Interviewer: An arginine stands on one helix of our target, an XRE family transcriptional regulator from Bacillota, and the binder is an antibody Fv.

Target: MKGTLETIRIAKGYSQSEMARKLEIPTSTYYVYETGKRKVPMDIAEKVSKILGEDINDIFLPATFTVSKTKTNHTA

Starting Fv: VH: EVQLQQSGAELVRPGASVKLSCTASGFTSTDSFSHWVKQRPEQGLEWIGRIDLENGNTRYAPKFQDKATITADTSSNTAYLQLSSLTSEDTAVYYCTRADENGNDRMAYWGQGTTLTVSS VL: DIQMTQTTSSLSASLGDRVTISCRASQDIYDVVNWYQQKPDGTVKLLIYYADNLQSGVPSRFSGSGSGTDYSLTISNLEQEDIATYFCQQELEEPYTFGGGTKVEIK

Computed backbone of the complex, before any changes:
């Protein structure tokens, strides 16, 4: 089952290497984020949202909807 | 068809420098990386470093930081590997590689290799 | 540095055999492993990238598998032109490192 980030990236016409270059990270780092093998840092998630023109929640929500917590005032 | 053509074999003395070249053809873009790899029979394959053909930025394995300099001339679609202060440890076959559009760090295409012999 | 280990340096098999070549990483590499074929004349080509993706133009008898630290390359039906040395390589972090290689010969 393709992940939501992968589906949106393909629909927008970007390769993984194009995403990685825009994010200023290695392609392998982008790959492990897109496949869910590592959690995506918030600063990267924000950049992905801008690049793809989609809401962070539309990109990064898991199929089971396991994370929906809204942080109260910068709970890093 | 994508091809990487490397310069011919070199025989050099210790202490000298050498500059190896790798000319690409059949590529439609300069937004990929060009890598260099060293191969010795006893040591296998070693990644030397790479150059970002779009902006000239380089990265090197720590072992090669003071040995190798990678440059490129995008107008001639040629990457270069310069090796300095040559010793017998530098005797090897050197490969250039080029990434495809989908993975800049991926060594998708390889040249034929250049044999360097450092002999006193 | 991430060390890549291929404990089998050479193997012999018959035409038509299923051949599996193993590679172990010194730490989890999250499937970021590539496989290369080096022919006896020195020609090198990429076969598999990111553990199980077949490079364009590579015959479908080649496949990759594995996860974590343990990865494999499989040739499902060994052919004469598959006489070569096979290398794994991690692309997770610099310096990118290669396994020592596994030479495949036909009996």
């Amino acid at each position: 089952m393709k992940g939501t980030l992968e589906t949106i990236r393909i629909a927008k016409g970007y390769s993984q290497s194009e995403m990685a270059r825009k994010l200023e990270i290695p392609t392998s780092t982008y790959y492990v984020y897109e496949t869910g093998k590592r959690k995506v840092p918030m600063d990267i998630a924000e950049k992905v949202s801008k690049i793809l023109g989609e809401d962070i929640n539309d990109i990064f929500l898991p199929a089971t909807f396991t994370v929906s917590k809204t942080k109260t005032n910068h709970t890093a | 068809e994508v091809q990487l053509q490397q310069s011919g074999a070199e025989l050099v003395r210790p202490g000298a420098s050498v500059k190896l070249s790798c000319t690409a053809s059949g590529f439609t873009s300069t937004d990929s990386f060009s890598h260099w790899v060293k191969q010795r029979p006893e040591q296998g394959l070693e990644w030397i470093g790479r150059i970002d053909l779009e902006n000239g930025n380089t990265r090197y394995a720590p072992k090669f930081q003071d040995k190798a300099t990678i440059t490129a001339d995008t107008s001639s679609n040629t990457a270069y590997l310069q090796l300095s202060s040559l010793t017998s440890e530098d005797t090897a076959v050197y490969y250039c590689t080029r990434a495809d559009e989908n993975g800049n760090d991926r060594m998708a295409y390889w040249g034929q290799g250049t044999t360097l012999t450092v002999s006193s | 540095d991430i060390q890549m280990t291929q404990t089998t340096s050479s193997l012999s098999a018959s035409l038509g055999d299923r051949v599996t070549i193993s590679c172990r990483a010194s730490q989890d590499i999250y499937d970021v492993v590539n496989w290369y074929q080096q022919k006896p004349d020195g020609t090198v080509k990429l076969l598999i990238y990111y553990a199980d993706n077949l490079q364009s133009g590579v015959p479908s008898r080649f496949s990759g598998s594995g996860s974590g630290t343990d990865y494999s390359l499989t040739i499902s039906n060994l052919e004469q032109e598959d006489i070569a040395t096979y290398f794994c390589q991690q692309e997770l972090e610099e310096p990118y490192t290669f396994g020592g290689g596994t030479k495949v010969e036909i009996k």

Numbering is sequential along each chain, and residues without VH or VL are the target's. What meets that arginine?

Designer: Arg21 forms a salt bridge with VH Asp52. Elsewhere, VL Asp31 pairs with Lys37, VL Tyr30, VL Val32 and VL Tyr50 supply packing, and VL Glu91 and VL Leu92 make backbone hydrogen bonds to Ser28. All structures and binding effects here are model predictions, untested by experiment.

Interviewer: Our template is always the best design so far. VH Glu54Leu replaces a glutamate grazing Arg21, and VL Leu92Gly changes one of those Ser28 partners. Does the mutant retain, exceed or fall short of the template's binding?

Designer: It is predicted to exceed it, and becomes the template. VL Gly92 has no steady contact, but VH Leu54 packs on Arg21, VL Val32 on Val32, and VL Glu91 on Ser28. Added packing may help, though neither mutation is isolated.

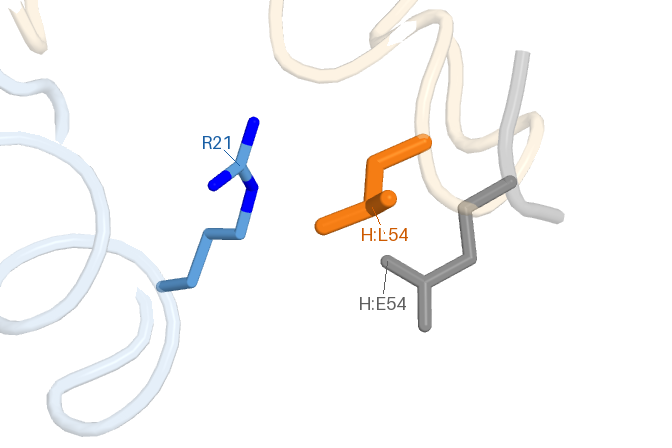
VH Glu54Leu beside Arg21, with the old side chain gray, the new one orange and target residues blue. The close-ups each come from a single predicted structure, whose polar contacts are dashed; the description keeps to bonds found in a majority of the models.

Interviewer: VH Asn104Tyr changes a residue brushing Ser17 and Thr27. With it come VL Glu94Ala and VL Tyr96Phe, both lightly touching Pro26, the latter also Ser28. Better or worse?

Designer: Better, by prediction, so all three carry forward. The pose shifts. VH Tyr104 packs on Ala20 and Arg21, bonds through its backbone to Ser17, and hydrogen-bonds to Ile25's backbone. VH Asp105 gains a bond to Thr27 and VL Tyr50 one to Ser28, while VH Leu54 loses its packing. The mutated VL residues make no steady contact, so the tyrosine's ring and hydroxyl are a plausible but unproven cause.

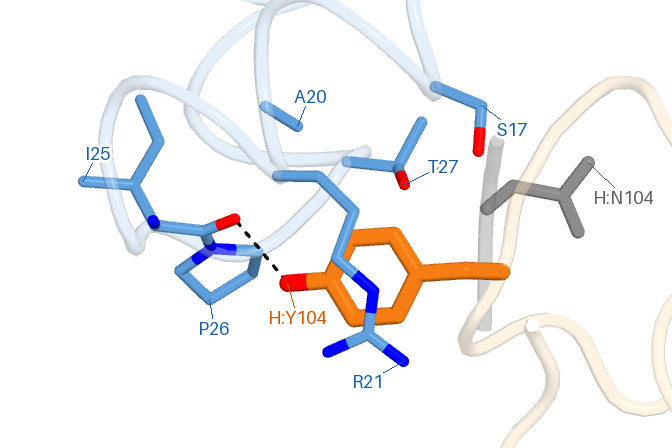
VH Asn104Tyr near Ser17, Ala20, Arg21 and Ile25, with the old binder overlaid on the new pose.

Interviewer: Take VL Asp31Glu at the Lys37 salt bridge, VL Val32Met, which packs on Ser28, and VL Asn53Tyr, at the edge of Tyr31. Should I expect binding to stay intact or change?

Designer: Expect a large change for the worse, with no reliable placement on the target. All three side chains grow, so crowding is possible.

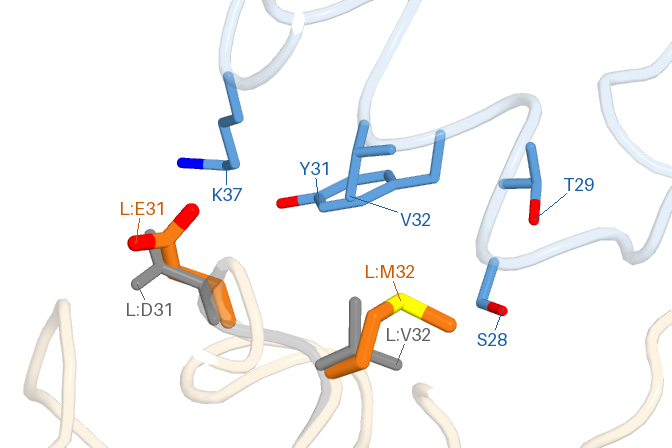
VL Val32Met and VL Asp31Glu overlaid on the template's pose, near Ser28, Tyr31 and Lys37.

Interviewer: VH Asp31Phe removes a salt bridge and packing with Arg21, and VH Gly103Leu adds bulk near Ser17 and Thr27. How does that compare with the template?

Designer: It falls far short in the prediction, and its position is uncertain. Phenylalanine cannot replace the charge, and leucine may restrict the loop.

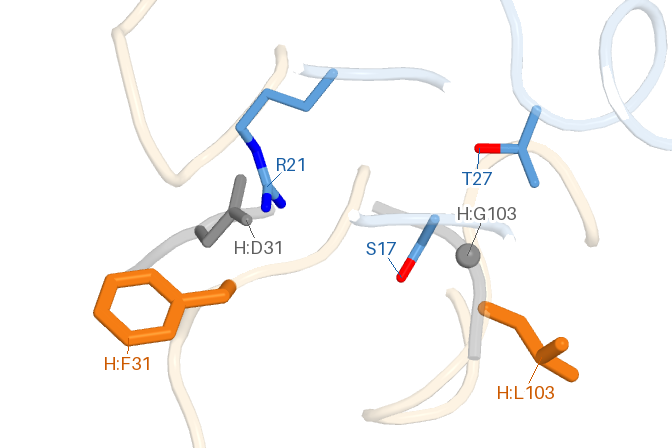
VH Gly103Leu and VH Asp31Phe with Ser17, Arg21 and Thr27.

Interviewer: VH Asp31Glu keeps that charge, and VL Tyr30Phe takes the hydroxyl off a ring resting on Arg38. Would it bind better or worse?

Designer: Much worse, the model suggests, and no convincing complex emerges. The contacts don't explain such a loss from conservative changes.

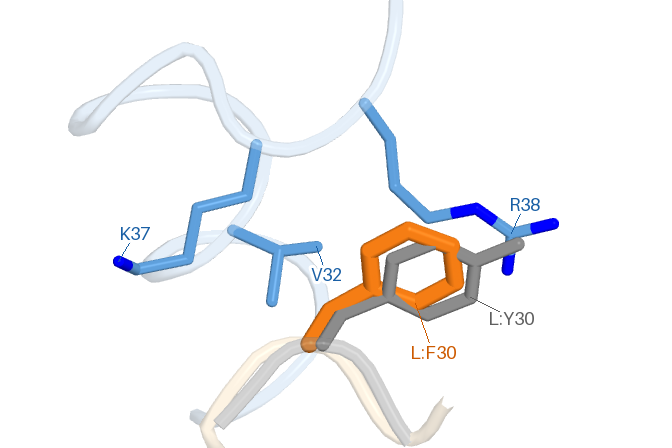
VL Tyr30Phe overlaid on the template's pose, near Val32, Lys37 and Arg38.

Interviewer: VL Tyr50Leu replaces a ring that packs on Ser28 and Tyr31 and bonds to Ser28's backbone. VH Asn102Phe and VL Asn53Asp alter slight contacts, the first with Ser17 and Thr27, the second with Tyr31. Is binding preserved or changed?

Designer: Changed, greatly for the worse, as modelled. VL Leu50 keeps only Tyr31, and the other two make no steady contact. The pose shifts and VH Tyr104 loses Ser17, Ala20 and Arg21, which probably outweighs new contacts elsewhere.

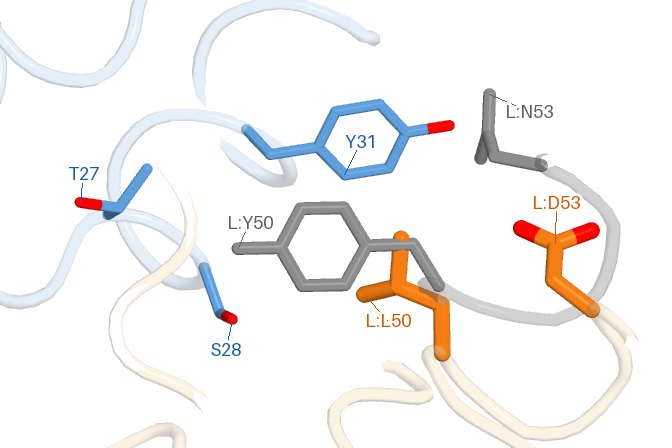
VL Tyr50Leu and VL Asn53Asp with Thr27, Ser28 and Tyr31.

Interviewer: VH Tyr104His changes the ring on Ala20 and Arg21, and VL Tyr30Asp the one on Arg38. Does this match, beat or trail the template?

Designer: It is predicted to trail badly. VL Asp30 forms a salt bridge with Arg38. VH His104 keeps Ser17 and Arg21 and bonds to Thr27, but misses Ala20 and Ile25, perhaps for lack of reach.

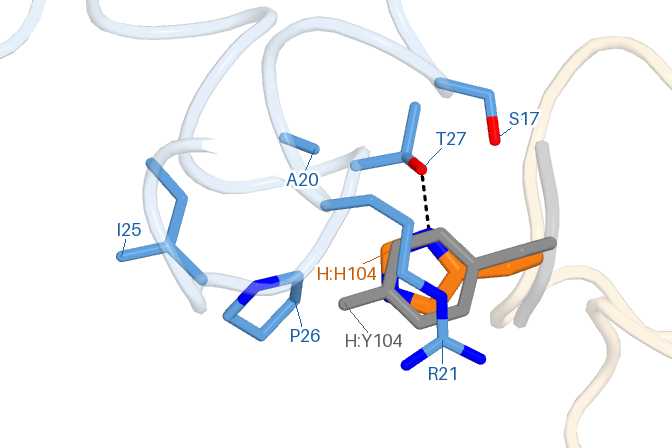
VH Tyr104His among Ser17, Ala20, Arg21, Ile25 and Thr27.

Interviewer: VH Asn102Leu and VH Arg106Trp replace residues skimming Thr27, the first also Ser17. Stronger or weaker binding?

Designer: Far weaker, computationally, with no dependable pose. Greasy side chains may suit this polar patch poorly.

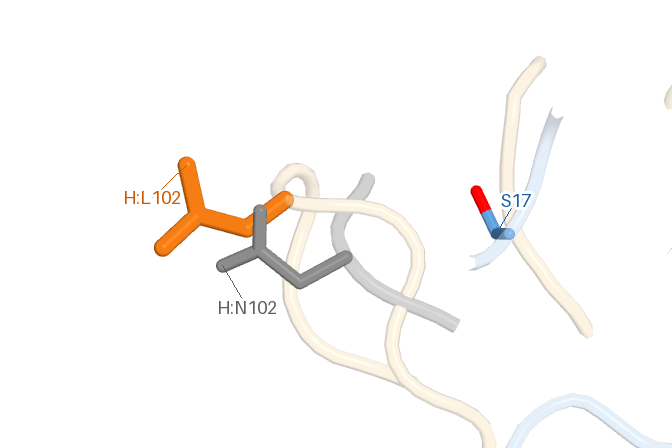
VH Asn102Leu near Ser17.

Interviewer: What about VL Tyr30Leu, at Arg38, with VL Tyr50Arg, at Ser28 and Tyr31? Do they leave binding intact?

Designer: No, predicted binding drops sharply. VL Leu30 packs on Val32, Lys37 and Arg38. VL Arg50 keeps Tyr31 and bonds to Gln16, but gives up Ser28, which may be the costly part.

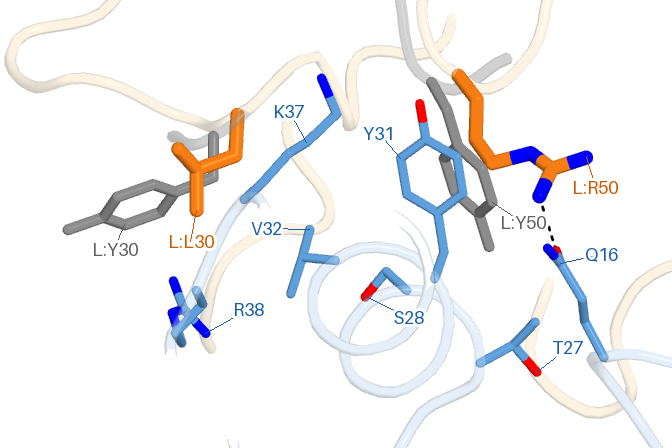
VL Tyr30Leu and VL Tyr50Arg with Gln16, Ser28, Tyr31, Val32 and Arg38.

Interviewer: VH Leu54Gly removes a faint Arg21 contact, VH Tyr104Val shrinks the residue spanning Ala20, Arg21 and Ile25, and VL Tyr30Asp returns at Arg38. Is the template's binding retained, exceeded or missed?

Designer: Missed by far, the model says, and it cannot place the Fv with confidence. Valine presumably cannot span what the tyrosine does, though the other mutations may contribute.

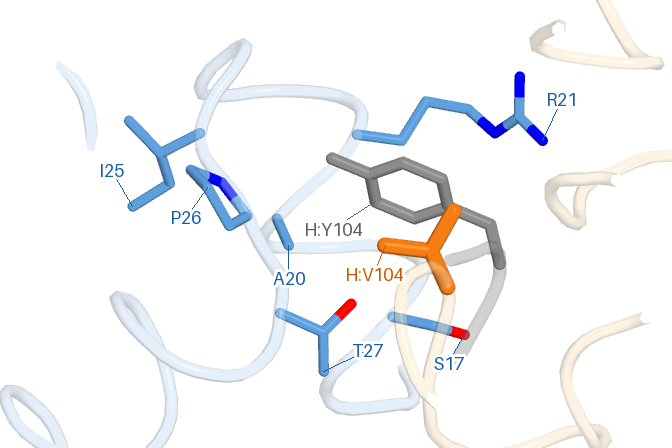
VH Tyr104Val among Ser17, Ala20, Arg21 and Ile25.

Interviewer: VH Tyr104Ser changes that same ring, alongside VH Asn102Asp, close to Ser17 and Thr27, and VH Ala99Gly, which has no steady contact. Better or worse?

Designer: Considerably worse, by prediction. VH Asp102 makes a backbone bond to Ser17, but VH Ser104 and VH Gly99 hold nothing. The VH Asp105 bond to Thr27 and the VL Tyr50 bond to Ser28 also go, suggesting the ring steadies the wider interface.

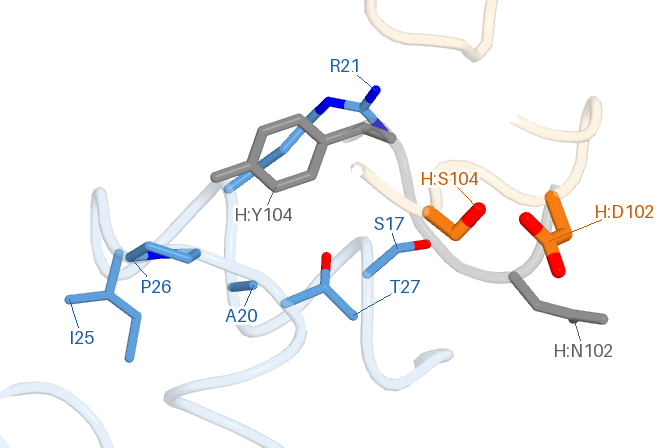
VH Tyr104Ser and VH Asn102Asp with Ser17, Arg21, Ile25 and Thr27.

Interviewer: VH Gly103Asp adds charge beside Ser17 and Thr27, and VL Glu91Ile changes a residue whose backbone bonds to Ser28. Should I expect a difference?

Designer: Expect a steep decline. VL Ile91 keeps its bond and packs on Ser28, while VH Asp103 engages Ser17 and Thr27. But VH Tyr104 loses Ala20 and Ile25, and VH Asp105 loses Thr27's backbone, so the new contacts may displace better ones.

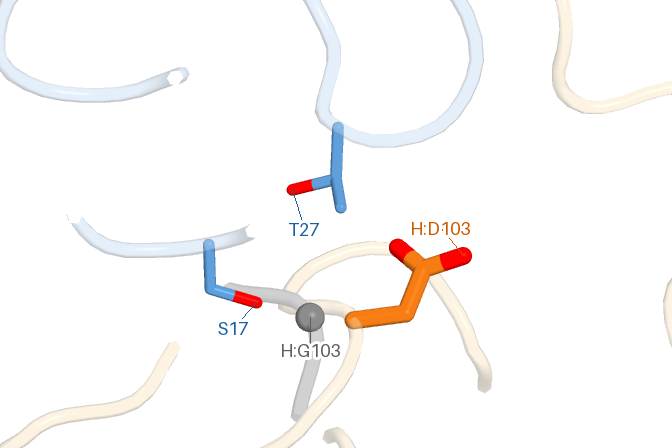
VH Gly103Asp with Ser17 and Thr27.

Interviewer: VL Asp31Ala removes the Lys37 salt bridge, and VL Glu91Lys reverses the charge at Ser28. Above, level with or below the template?

Designer: Far below in predicted binding, without a trustworthy pose. Both make the Fv more positive, which probably suits a site bearing Lys37 and Arg38 poorly.

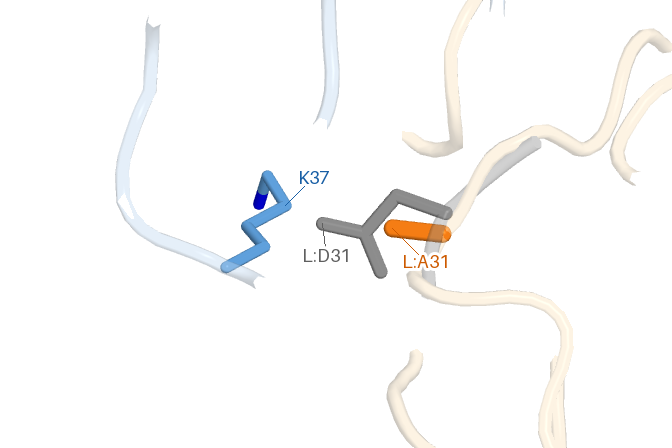
VL Asp31Ala beside Lys37.

Interviewer: VH Asp105Asn neutralizes a residue bonded to Thr27's side chain and backbone, and VL Tyr50Thr removes the ring on Ser28 and Tyr31. Does binding improve or worsen?

Designer: It is computed to worsen greatly, leaving the arrangement unresolved. Asparagine is a weaker hydrogen-bond acceptor and threonine is short, so neighboring anchors may loosen together.

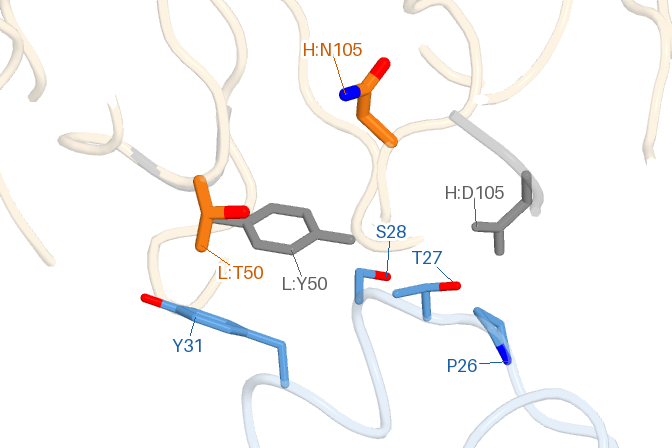
VL Tyr50Thr and VH Asp105Asn overlaid on the template's pose, near Thr27, Ser28 and Tyr31.

Interviewer: VH Leu54Phe enlarges a residue grazing Arg21, VH Gly103Thr sits by Ser17 and Thr27, and VL Tyr30Glu replaces the ring on Arg38. Is binding intact or altered?

Designer: Altered, much for the worse, in the model. VH Phe54 still only grazes Arg21, VH Thr103 bonds to Thr27, and VL Glu30 packs and forms a salt bridge with Arg38. These contacts don't explain the loss, though the loop may need its glycine.

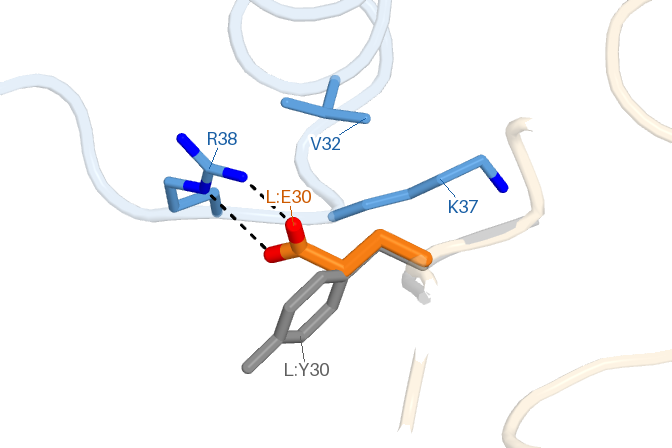
VL Tyr30Glu with Val32, Lys37 and Arg38.

Interviewer: VH Phe33Trp enlarges a ring just reaching Arg21, and VL Glu91Arg changes the backbone partner of Ser28. Does the mutant equal, surpass or lag the template?

Designer: It is predicted to lag far behind, with no credible docking. Either bulk or added positive charge could be responsible.

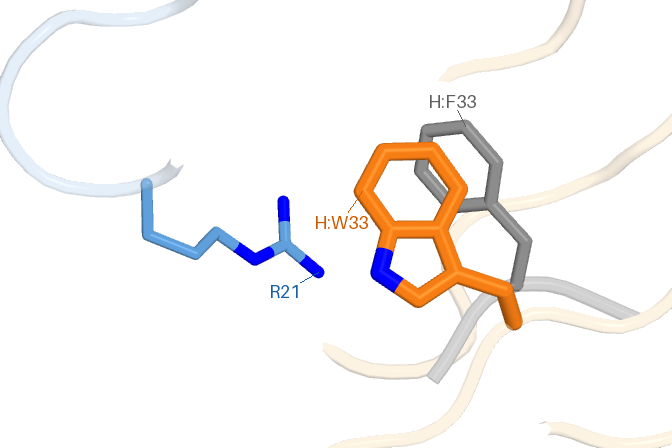
VH Phe33Trp overlaid on the template's pose, near Arg21.

Interviewer: Now pair VH Ala99Gly, which lacks steady target contact, with VL Tyr30Glu at Arg38. Better or worse?

Designer: Better, according to the prediction, and this becomes the template. VL Glu30 packs on Val32 and forms a salt bridge with Arg38, while VH Gly99 still makes no steady contact. Charge pairing plausibly helps, though neither mutation appears alone. Their earlier poor showings may reflect the accompanying changes, which include VH Tyr104Ser and VH Gly103Thr.

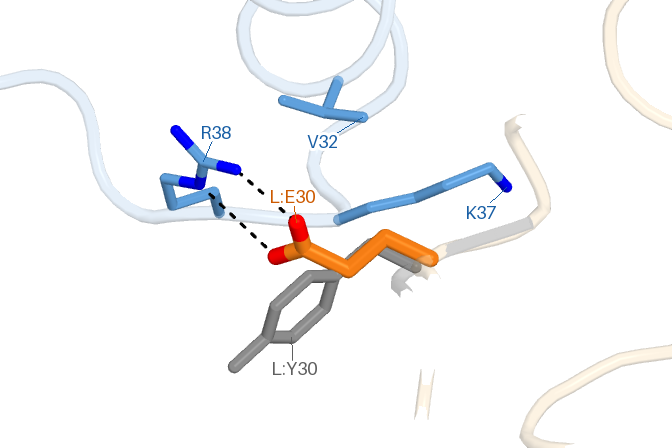
VL Tyr30Glu near Val32, Lys37 and Arg38.

Interviewer: VH Asp31Glu lengthens a salt-bridge partner of Arg21, VH Arg106Ser shortens a residue brushing Thr27, and VL Tyr50Leu replaces the ring on Thr27, Ser28 and Tyr31. Should binding hold or change?

Designer: Expect it to change, heavily for the worse. The pose shifts, and neither VH Glu31 nor VH Ser106 holds the target. VL Leu50 packs on Ser28 and Tyr31 but cannot make tyrosine's hydrogen bond. Losing that bond and the salt bridge probably matters.

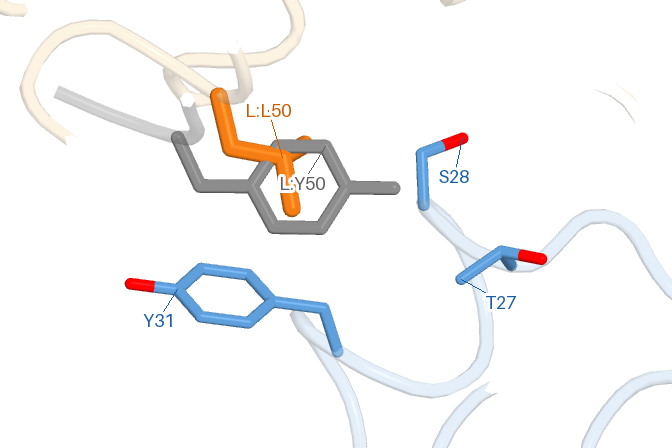
VL Tyr50Leu with Thr27, Ser28 and Tyr31.

Interviewer: Which design comes out best overall?

Designer: The one carrying VH Glu54Leu, VH Ala99Gly, VH Asn104Tyr, VL Tyr30Glu, VL Leu92Gly, VL Glu94Ala and VL Tyr96Phe. Its predicted binding is far better than the start's, with a confidently modelled interface.

Final Fv: VH: EVQLQQSGAELVRPGASVKLSCTASGFTSTDSFSHWVKQRPEQGLEWIGRIDLLNGNTRYAPKFQDKATITADTSSNTAYLQLSSLTSEDTAVYYCTRGDENGYDRMAYWGQGTTLTVSS VL: DIQMTQTTSSLSASLGDRVTISCRASQDIEDVVNWYQQKPDGTVKLLIYYADNLQSGVPSRFSGSGSGTDYSLTISNLEQEDIATYFCQQEGEAPFTFGGGTKVEIK

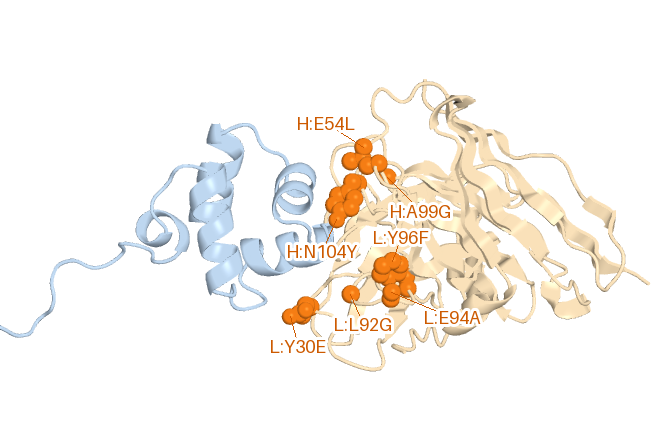
The final complex, with the target pale blue, the binder pale orange and side chains differing from the start as orange spheres.

Interviewer: What does this target want from a binder?

Designer: The predictions favor acidic side chains facing its positive ones: VH Asp31 and VH Asp52 at Arg21, VL Asp31 at Lys37, and VL Glu30 at Arg38. They favor tyrosines that both pack and reach backbone atoms, VH Tyr104 across Ala20, Arg21 and Ile25, and VL Tyr50 across Thr27, Ser28 and Tyr31. In between, VH Asp105 hydrogen-bonds to Thr27, while compact VL Val32 and the backbone of VL Glu91 meet Ser28.

They argue against replacing either tyrosine, lengthening or neutralizing the aspartate at position 31 of either chain, giving VH Gly103 a side chain, making VH Asn102 greasy, or putting positive charge at VL position 91. Since the mutations come in groups, each warning is an inference, but extra contacts repeatedly fail to compensate in the model when these anchors are disturbed.